Substitutions in an antibody Fv modelled against the Clp protease proteolytic subunit

The starting design is an antibody Fv whose heavy and light chains both rest on helices and adjoining loops of the ATP-dependent Clp protease proteolytic subunit from Bacteroidota. All structures are predictions, and every judgement of binding is drawn from them without measurement.

Target sequence: MVTDNSAGSERAYDIYSLLLKERIIFLGESINETTAALVVAQLIYLNSVDTNQTINLYIQSPGGVVYSGMAIYDTMKMMKAPVATYAVGFTGSMATFLLSAGDKGMRYALPHATVHMHPTGGGSKGYTEDVRIATREQERLQTQIFYLMGKHTGHTWKEIEEFFLRDKYLNAQEAKEYGIVDEVMGDADDLVVLNNAELDIHLMTGNN

Starting design: VH: EVQLVESGGGLVQPGGSLRLSCAASGFDFSKYSIHWVRQAPGKGLEWVASINLIFNTQYYADSVKGRFTISADTSKNTAYLQMNSLRAEDTAVYYCARSKGPYGMDYWGQGTLVTVSS VL: DIQMTQSPSSLSASVGDRVTITCRASQSIDDDLAWYQQKPGKAPKLLIYSARRLQSGVPSRFSGSRSGTDFTLTISSLQPEDFATYYCQQGEDGIYTFGQGTKVEIK

Folding the sequences together gives this model.
């Protein structure tokens, strides 16, 4: 039975239709072929409806598949309409790359968003030559991402490489200071960050 | 108010040395890049050197590599350009400027004149 | 190093004219292009960053655009205070290059 008896599922379709009318795309999942195909389709649709009005991409995602992230990225950069990006909750890895890729001046973080860059990971399996080919491809993609993110943030690709090795969690203001976003939405004066092991103080920040 | 004030310019003989200073105020110096840009009399702008204070990384134009050194003292909010083995073609007004992220060089000092002649 | 070829080297215009200045990069620099205005005896002033973004406090008659490696600064209606020299600038991978400059003079 394909009839969705879940009010949440039916409401999700209604909500997405309403969001599209307001030119809002919500990337709220890991980035893979399925989620990327949806975001790409929504970008193309909104740009075809109006090439002058801002497309708003809300991002709450830990990242995911690099090829899928690049598909979204390339599509964002081909739009005639401006693409604004918004960090919501947690944004990491490839999602942070997409966050930084919004039109300059239109990249935002909500006040309590966390922005994270992971050290690069991955592995290869198979015959020796297959492993070597896969490793070269991973290195090519990584360098491309570092270079592009350098352009987005105003740092060199070597500085971005150094940043990735640090495995940092950034609050909204720090994301702005590093050049990942342009503005923090609202005022986040009450942010408290655990940074003193002697005190053993823990923040109650919800999904942190 | 954001200010950048250059000092240390003057007359020097070829092969000599000079150190320029750029005193910064009105902003968090440690979160910016600082640039030296020069302009020979009647000529255009030429970038000389930069320091990214977030990463403590330095960059130089090919024309000055090995002769000039950019540095900073964050406790004094001051950047420096040490110029060695000066040549006649180094004669210029030297500006310092700041930048943050992808936003361009938004504040510049008034410049300090360096003249290299016999 | 990336070369920035700016044209024209000078132009004469009257108040109210539309003025267009171009820069060409020798290779792709994406949107990493800034425009500066400089008056005699003064430091440069940032007008446009990231090819199209207007710096705070800059009049809306200034605009920037990009087509591939060609970048354009436009002044839609020239004002008396706009007579100056204009420079483009790129900063690919921490290495900066300015165009040669365009002097805008009163006709």
């Amino acid at each position: 039975m394909v009839t969705d008896n879940s009010a949440g599922s039916e409401r999700a379709y209604d909500i997405y239709s309403l969001l599209l009318k307001e030119r809002i795309i919500f990337l709220g999942e890991s980035i893979n072929e399925t989620t990327a195909a949806l975001v790409v389709a929504q970008l193309i649709y909104l740009n075809s409806v109006d090439t002058n009005q801002t497309i708003n991409l809300y991002i709450q995602s830990p990242g995911g598949v690099v090829y899928s992230g690049m598909a979204i990225y390339d599509t964002m950069k081909m739009m005639k309409a401006p693409v604004a990006t918004y960090a919501v909750g947690f944004t990491g890895s490839m999602a942070t790359f997409l966050l930084s890729a919004g039109d300059k001046g239109m990249r935002y973080a909500l006040p309590h968003a966390t922005v994270h860059m992971h050290p690069t990971g991955g592995g290869s399996k198979g015959y020796t030559e297959d492993v070597r080919i896969a490793t070269r491809e991973q290195e090519r993609l990584q360098t491309q991402i570092f270079y592009l993110m350098g352009k987005h943030t105003g740092h060199t690709w070597k500085e971005i490489e150094e940043f990735f090795l640090r495995d940092k969690y950034l609050n909204a203001q720090e994301a702005k200071e590093y050049g990942i976003v342009d503005e923090v939405m609202g005022d986040a004066d009450d942010l408290v960050v655990l940074n003193n092991a002697e005190l053993d103080i823990h923040l109650m920040t919800g999904n942190n | 108010e954001v200010q950048l004030v250059e000092s240390g310019g003057g007359l020097v003989q070829p092969g000599g040395s000079l150190r320029l200073s750029c005193a910064a105020s009105g902003f968090d110096f440690s979160k910016y890049s600082i640039h030296w840009v020069r302009q020979a009399p009647g000529k255009g702008l030429e970038w000389v050197a930069s320091i990214n204070l977030i990463f403590n990384t330095q960059y130089y134009a090919d024309s000055v590599k090995g002769r000039f050194t950019i540095s900073a003292d964050t406790s004094k909010n001051t950047a420096y350009l040490q110029m060695n083995s000066l040549r006649a073609e180094d004669t210029a007004v030297y500006y310092c400027a700041r930048s943050k992220g992808p936003y361009g060089m938004d504040y510049w000092g008034q410049g300090t004149l360096v003249t290299v002649s016999s | 190093d990336i070369q920035m070829t700016q044209s024209p080297s000078s132009l004469s215009a009257s108040v109210g004219d539309r003025v267009t200045i171009t820069c060409r990069a020798s290779q792709s620099i994406d949107d990493d292009l800034a425009w500066y205005q400089q008056k005699p005896g003064k430091a440069p002033k940032l007008l446009i960053y990231s090819a199209r973004r207007l710096q705070s406090g800059v009049p809306s008659r200034f605009s920037g655009s990009r087509s591939g490696t060609d970048f354009t600064l436009t002044i839609s209606s020239l004002q008396p205070e706009d007579f100056a020299t204009y420079y483009c600038q790129q900063g690919e991978d921490g290495i900066y290059t300015f165009g040669q400059g365009t002097k805008v003079e009163i006709k």

Numbering runs sequentially along each chain. Residues marked heavy or light belong to the antibody, and all others to the target. CDR-H2 surrounds Glu159 and reaches His155, Thr156, Phe163 and Tyr178, while CDR-H3 meets Lys104, Glu177 and Asp182. CDR-L1 and CDR-L3 present acidic side chains to Lys151, and CDR-L2 lies against the loop carrying Asp103 and Lys104. Each design is made from, and compared with, the best so far, called the incumbent.

Light D32Y, in CDR-L1, ranks lower than the starting design. Light Asp32 forms a salt bridge with Lys151. The tyrosine still lies against that lysine, and adds contact with Tyr147 and a hydrogen bond to its backbone, but offers no charge. The backbone bond from light Ile29 to Lys151 also goes. The new contacts apparently cannot repay the lost ion pair.

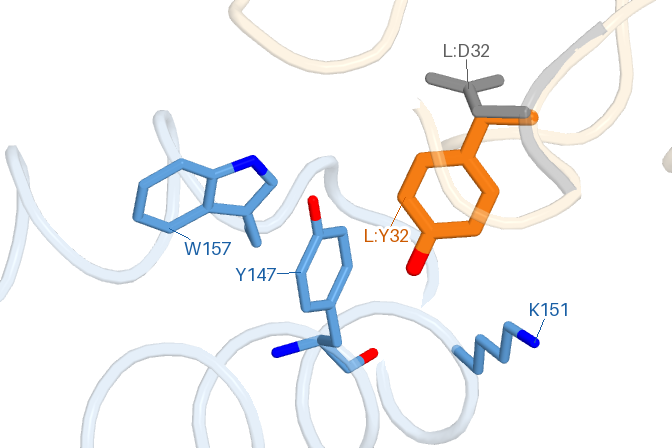
Light D32Y beside Tyr147, Lys151 and Trp157, with the old binder laid onto the new pose; in close-ups the old side chain is gray, the new one orange and the target's residues blue. These views use one predicted model apiece and draw its polar contacts as dashes; the discussion ignores those that don't recur across predictions.

Heavy T57N, in CDR-H2, leaves the prediction about level. Threonine and asparagine are both small hydrogen-bond donors, and each bonds to and rests against Glu159. Elsewhere, light Asp93 gains contact with Thr156 and the light Ile29 backbone bond is lost. Either donor seems to serve, and the incumbent stays.

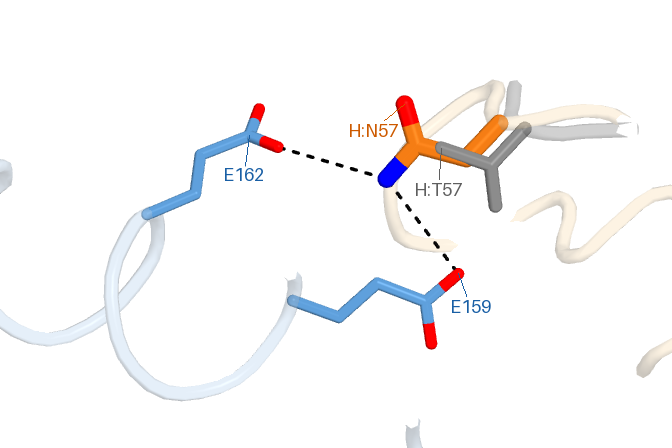
Heavy T57N with Glu159 and Glu162.

With heavy N52Y, in the same loop, the design is predicted to bind far more weakly. Heavy Asn52 hydrogen-bonds to both His155 and Glu159, whereas the tyrosine variant cannot be placed reliably on the target. Its contacts are therefore unknown, but a large ring plausibly fails to fit where a compact amide bridges these residues.

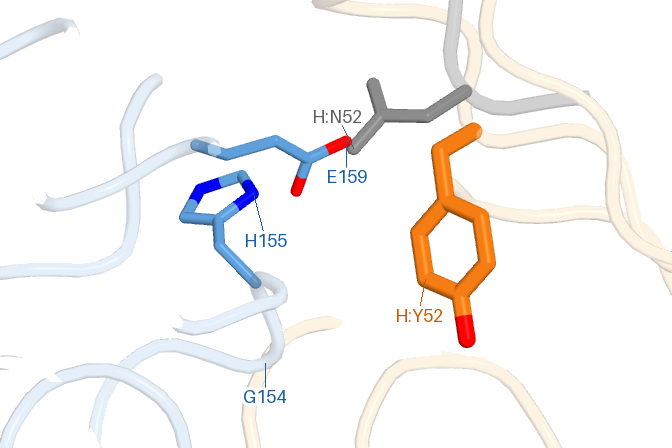
Heavy N52Y with Gly154, His155 and Glu159.

Heavy I54V, also in CDR-H2, ranks about the same as the incumbent. Valine keeps the isoleucine's contact with Tyr178 and also meets His155, while contact with Glu177 passes from heavy Lys100 to heavy Lys31. A smaller branched hydrophobe appears sufficient here, though the substitution is not retained.

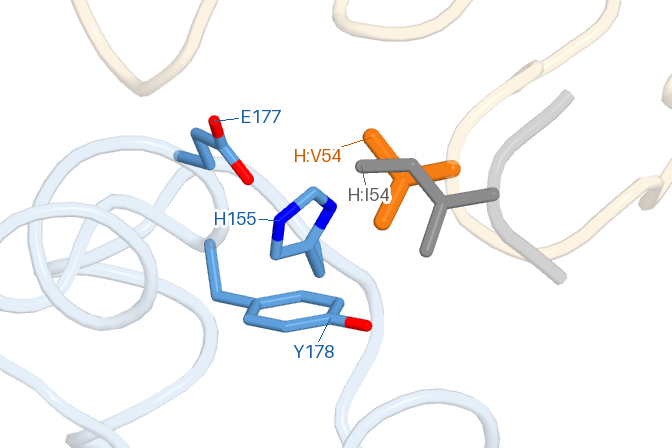
Heavy I54V with His155, Glu177 and Tyr178.

Next door, heavy F55L comes out far behind in the prediction. Leucine touches His155, Glu159 and Phe163, just as heavy Phe55 does, so the identity of the partners does not explain the drop. One possibility is that a broad, flat ring fits between the target's histidine and phenylalanine more closely than a branched aliphatic chain can.

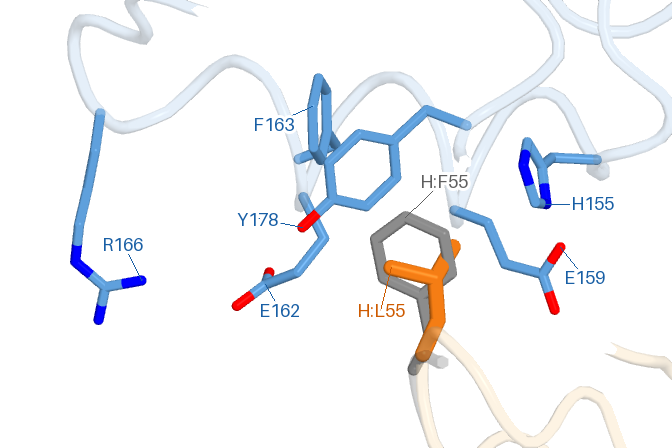
Heavy F55L with His155, Glu159, Glu162, Phe163, Arg166 and Tyr178.

Light R53K, in CDR-L2, makes no appreciable difference to predicted binding. The arginine forms a salt bridge with Asp103, hydrogen-bonds to the backbone of Lys104 and lies along that residue. Lysine keeps only the side-by-side contact with Lys104, which suggests that the arginine's polar interactions bring little net benefit. The incumbent is unchanged.

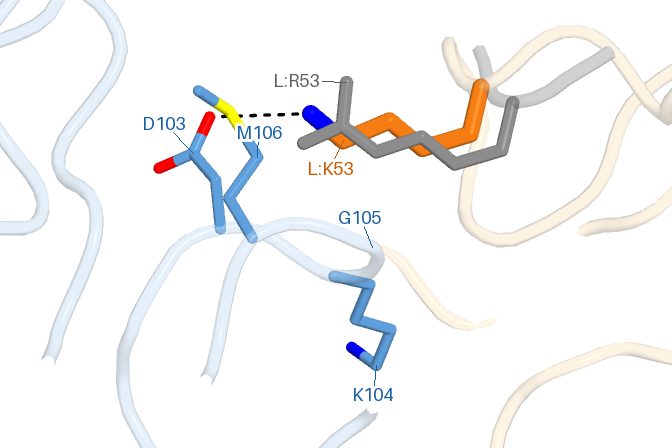
Light R53K with Asp103, Lys104, Gly105 and Met106.

The design carrying light E92P, in CDR-L3, is expected to be a weaker binder. Light Glu92 pairs with the charge of Lys151 and both touches and hydrogen-bonds to Tyr147. Proline gives up these interactions for a contact with Gly154, and the light Ile29 backbone bond disappears. As with light D32Y, removing an acid from Lys151 seems costly, although proline may also distort the loop.

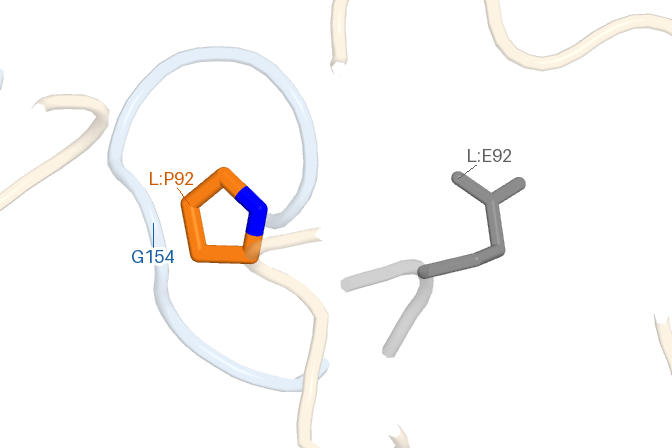
Light E92P with Gly154, the old binder laid onto the new pose.

Heavy I54P ranks far lower than the incumbent. Where isoleucine rests on Tyr178, proline makes no consistent contact with the target. Since valine is tolerated, the likely problem is the loss of that hydrophobic contact, or proline's constraint on a backbone that also positions heavy Asn52 and heavy Phe55.

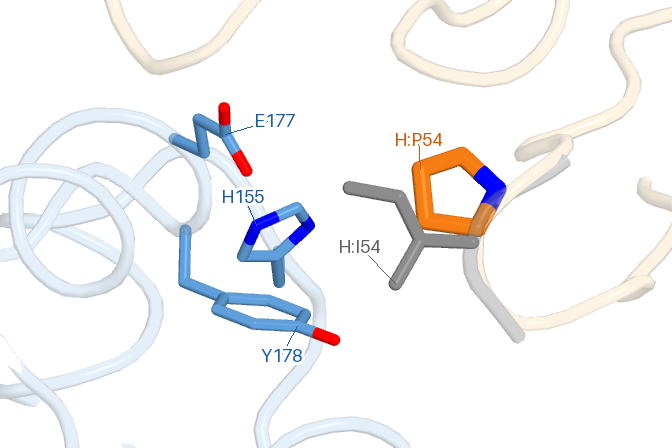
Heavy I54P with His155, Glu177 and Tyr178.

In CDR-H3, heavy P102A comes out roughly even. Alanine touches Lys104 as proline does, and heavy Lys100 loses contact with Glu177. The proline ring thus seems dispensable, but replacing it brings no predicted gain, and the starting design remains the incumbent.

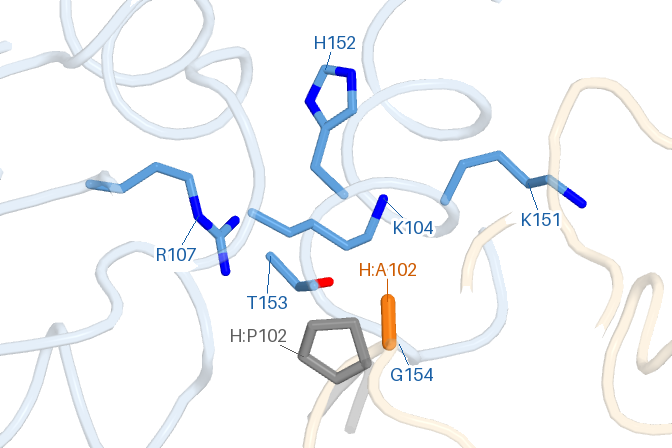
Heavy P102A with Lys104, Arg107, Lys151, His152, Thr153 and Gly154.

The prediction for light S50T, in CDR-L2, is essentially unchanged. Both small hydroxyl side chains sit against Lys104, and elsewhere heavy Lys31 comes into contact with Glu177. The extra methyl group appears to be accommodated without benefit, and serine is kept.

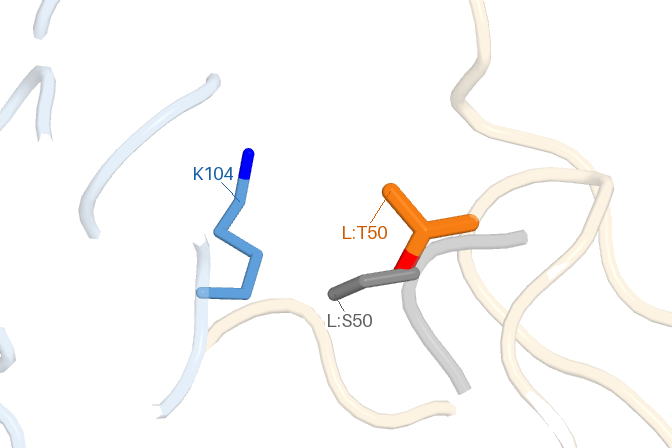
Light S50T with Lys104.

Heavy Y32N, in CDR-H1, comes out ahead in the prediction and becomes the incumbent. Neither tyrosine nor asparagine contacts the target consistently, and the other changes are losses: heavy Lys100 leaves Glu177, and the light Ile29 backbone bond to Lys151 breaks. The contacts do not explain the gain, which may arise indirectly through the shape of neighbouring loops.

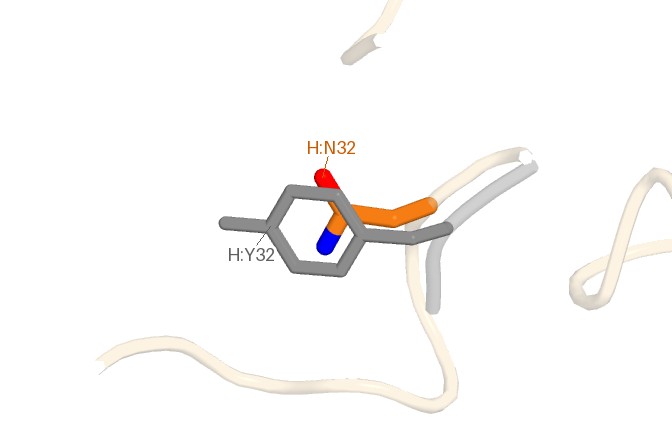
Heavy Y32N, with no target residue close enough to be drawn.

Light D93E, in CDR-L3, is predicted to bind more tightly than this new incumbent. The aspartate only grazes Tyr147, Thr156 and Trp157. Glutamate settles against these residues and hydrogen-bonds to the backbone of Trp157, while the light Ile29 bond returns. With the charge unchanged, the gain probably comes from the reach of an extra methylene group. The substitution is carried forward alongside heavy Y32N.

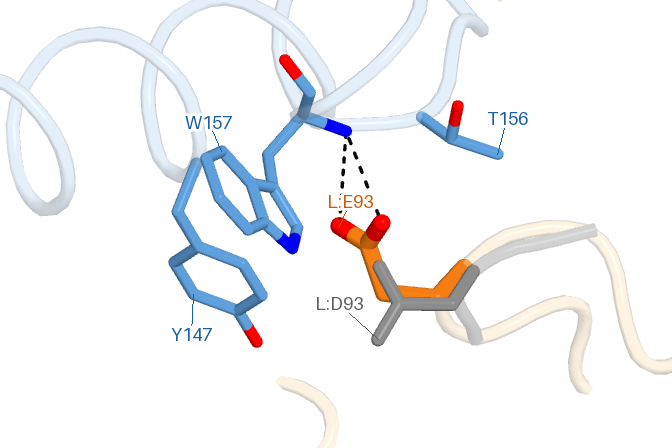
Light D93E with Tyr147, Thr156 and Trp157.

Light R53Y ranks higher than the incumbent and joins the retained substitutions. In the incumbent, the arginine touches Lys104 and bonds to its backbone but no longer pairs with Asp103. Tyrosine preserves the Lys104 interactions, and also rests against and hydrogen-bonds to Asp103. Light Asp30 now meets Lys151 and light Tyr49 meets Lys104, while heavy Tyr59 sits less closely on Glu159 and the light Ile29 bond lapses. Given the neutral result with lysine, a hydroxyl-bearing ring seems to suit this loop better than a flexible positive side chain.

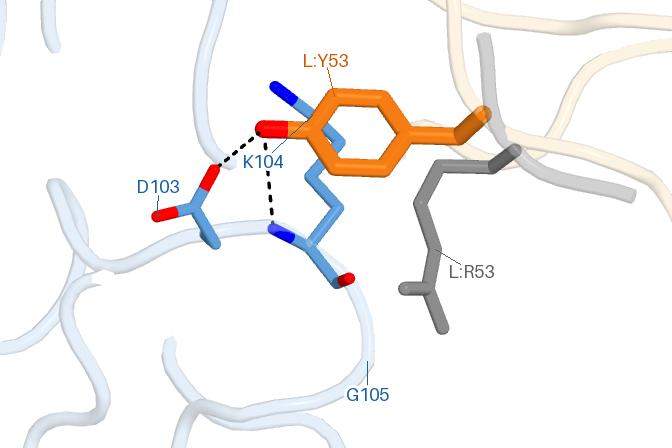
Light R53Y with Asp103, Lys104 and Gly105.

Light Y49E, in the framework beside CDR-L2, falls behind in the prediction. The tyrosine lies against Lys104, which the glutamate scarcely reaches despite its complementary charge. Heavy Pro102 and light Ser50 gain hydrogen bonds to Lys104, and heavy Tyr103 gains contact with it, but light Asp32 sits less closely on Lys151 and light Tyr53 less closely on Asp103. Aromatic surface against the lysine may matter more here than an opposite charge, and the tyrosine stays.

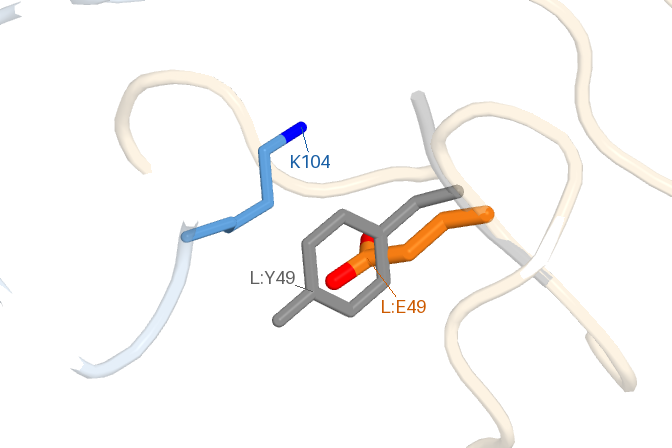
Light Y49E with Lys104.

Heavy F55K is expected to be a far weaker binder. The phenylalanine's contacts with His155, Glu159 and Phe163 give way to a model with no dependable binding position. A lysine might in principle pair with Glu159, but this result and that for leucine both point to a need for the aromatic ring.

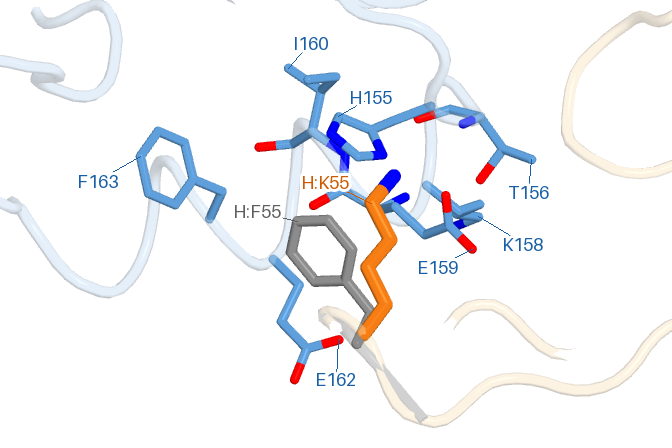
Heavy F55K, laid onto the earlier design's pose, with His155, Thr156, Lys158, Glu159, Ile160, Glu162 and Phe163.

Heavy K31H, in CDR-H1, ranks on a par with the incumbent. Lysine only brushes Glu177, whereas histidine rests against it. The closer contact brings no evident advantage, suggesting that this spot contributes little, and the substitution is not kept.

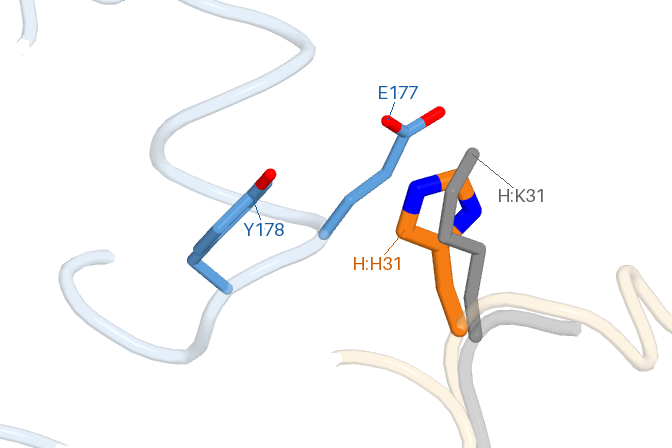
Heavy K31H with Glu177 and Tyr178.

The best design overall carries heavy Y32N, light D93E and light R53Y. It ranks far higher than the starting design, and its interface is predicted with confidence.

Final design: VH: EVQLVESGGGLVQPGGSLRLSCAASGFDFSKNSIHWVRQAPGKGLEWVASINLIFNTQYYADSVKGRFTISADTSKNTAYLQMNSLRAEDTAVYYCARSKGPYGMDYWGQGTLVTVSS VL: DIQMTQSPSSLSASVGDRVTITCRASQSIDDDLAWYQQKPGKAPKLLIYSARYLQSGVPSRFSGSRSGTDFTLTISSLQPEDFATYYCQQGEEGIYTFGQGTKVEIK

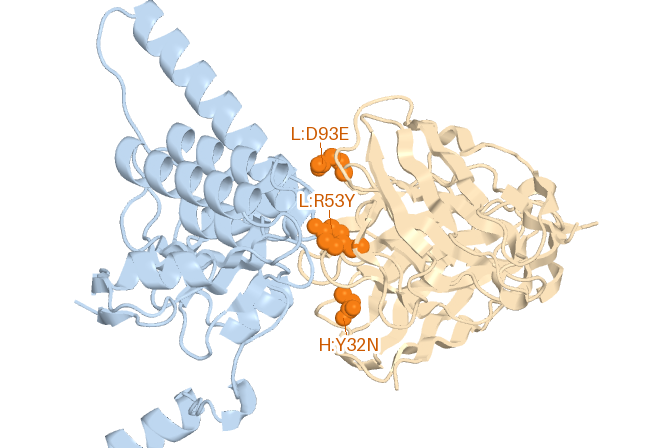
The whole final complex, with the target pale blue, the binder pale orange and the side chains that differ from the start shown as orange spheres.

Against the patch formed by His155, Glu159, Phe163 and Tyr178, the predictions favor a compact hydrogen-bonding residue at heavy 52, a branched hydrophobe at heavy 54, phenylalanine at heavy 55 and a small donor at heavy 57. The largest predicted losses all occur here, warning against bulk at heavy 52, proline at heavy 54 and loss of the ring at heavy 55. Heavy Tyr59 and heavy Tyr103 also supply hydrogen bonds, the former to Thr156 and Glu159 and the latter to Asp182, but their importance is untested.

Around Tyr147 and Lys151, the predictions favor keeping the acids at light 32 and light 92, with a glutamate at light 93 long enough to reach the backbone of Trp157. At the Asp103 and Lys104 loop they favor tyrosines at light 49 and light 53, and an acid at light 49 is best avoided. Small residues suffice at light 50 and heavy 102, and asparagine is preferred to tyrosine at heavy 32 for reasons the contacts leave open. Contacts with Glu177 come and go without consistent effect, and the like charge of nearby heavy Asp28 remains unexamined. Overall, the predictions favor acids at Lys151, aromatic surface at Lys104, and a closely fitted ring and small donors around Glu159.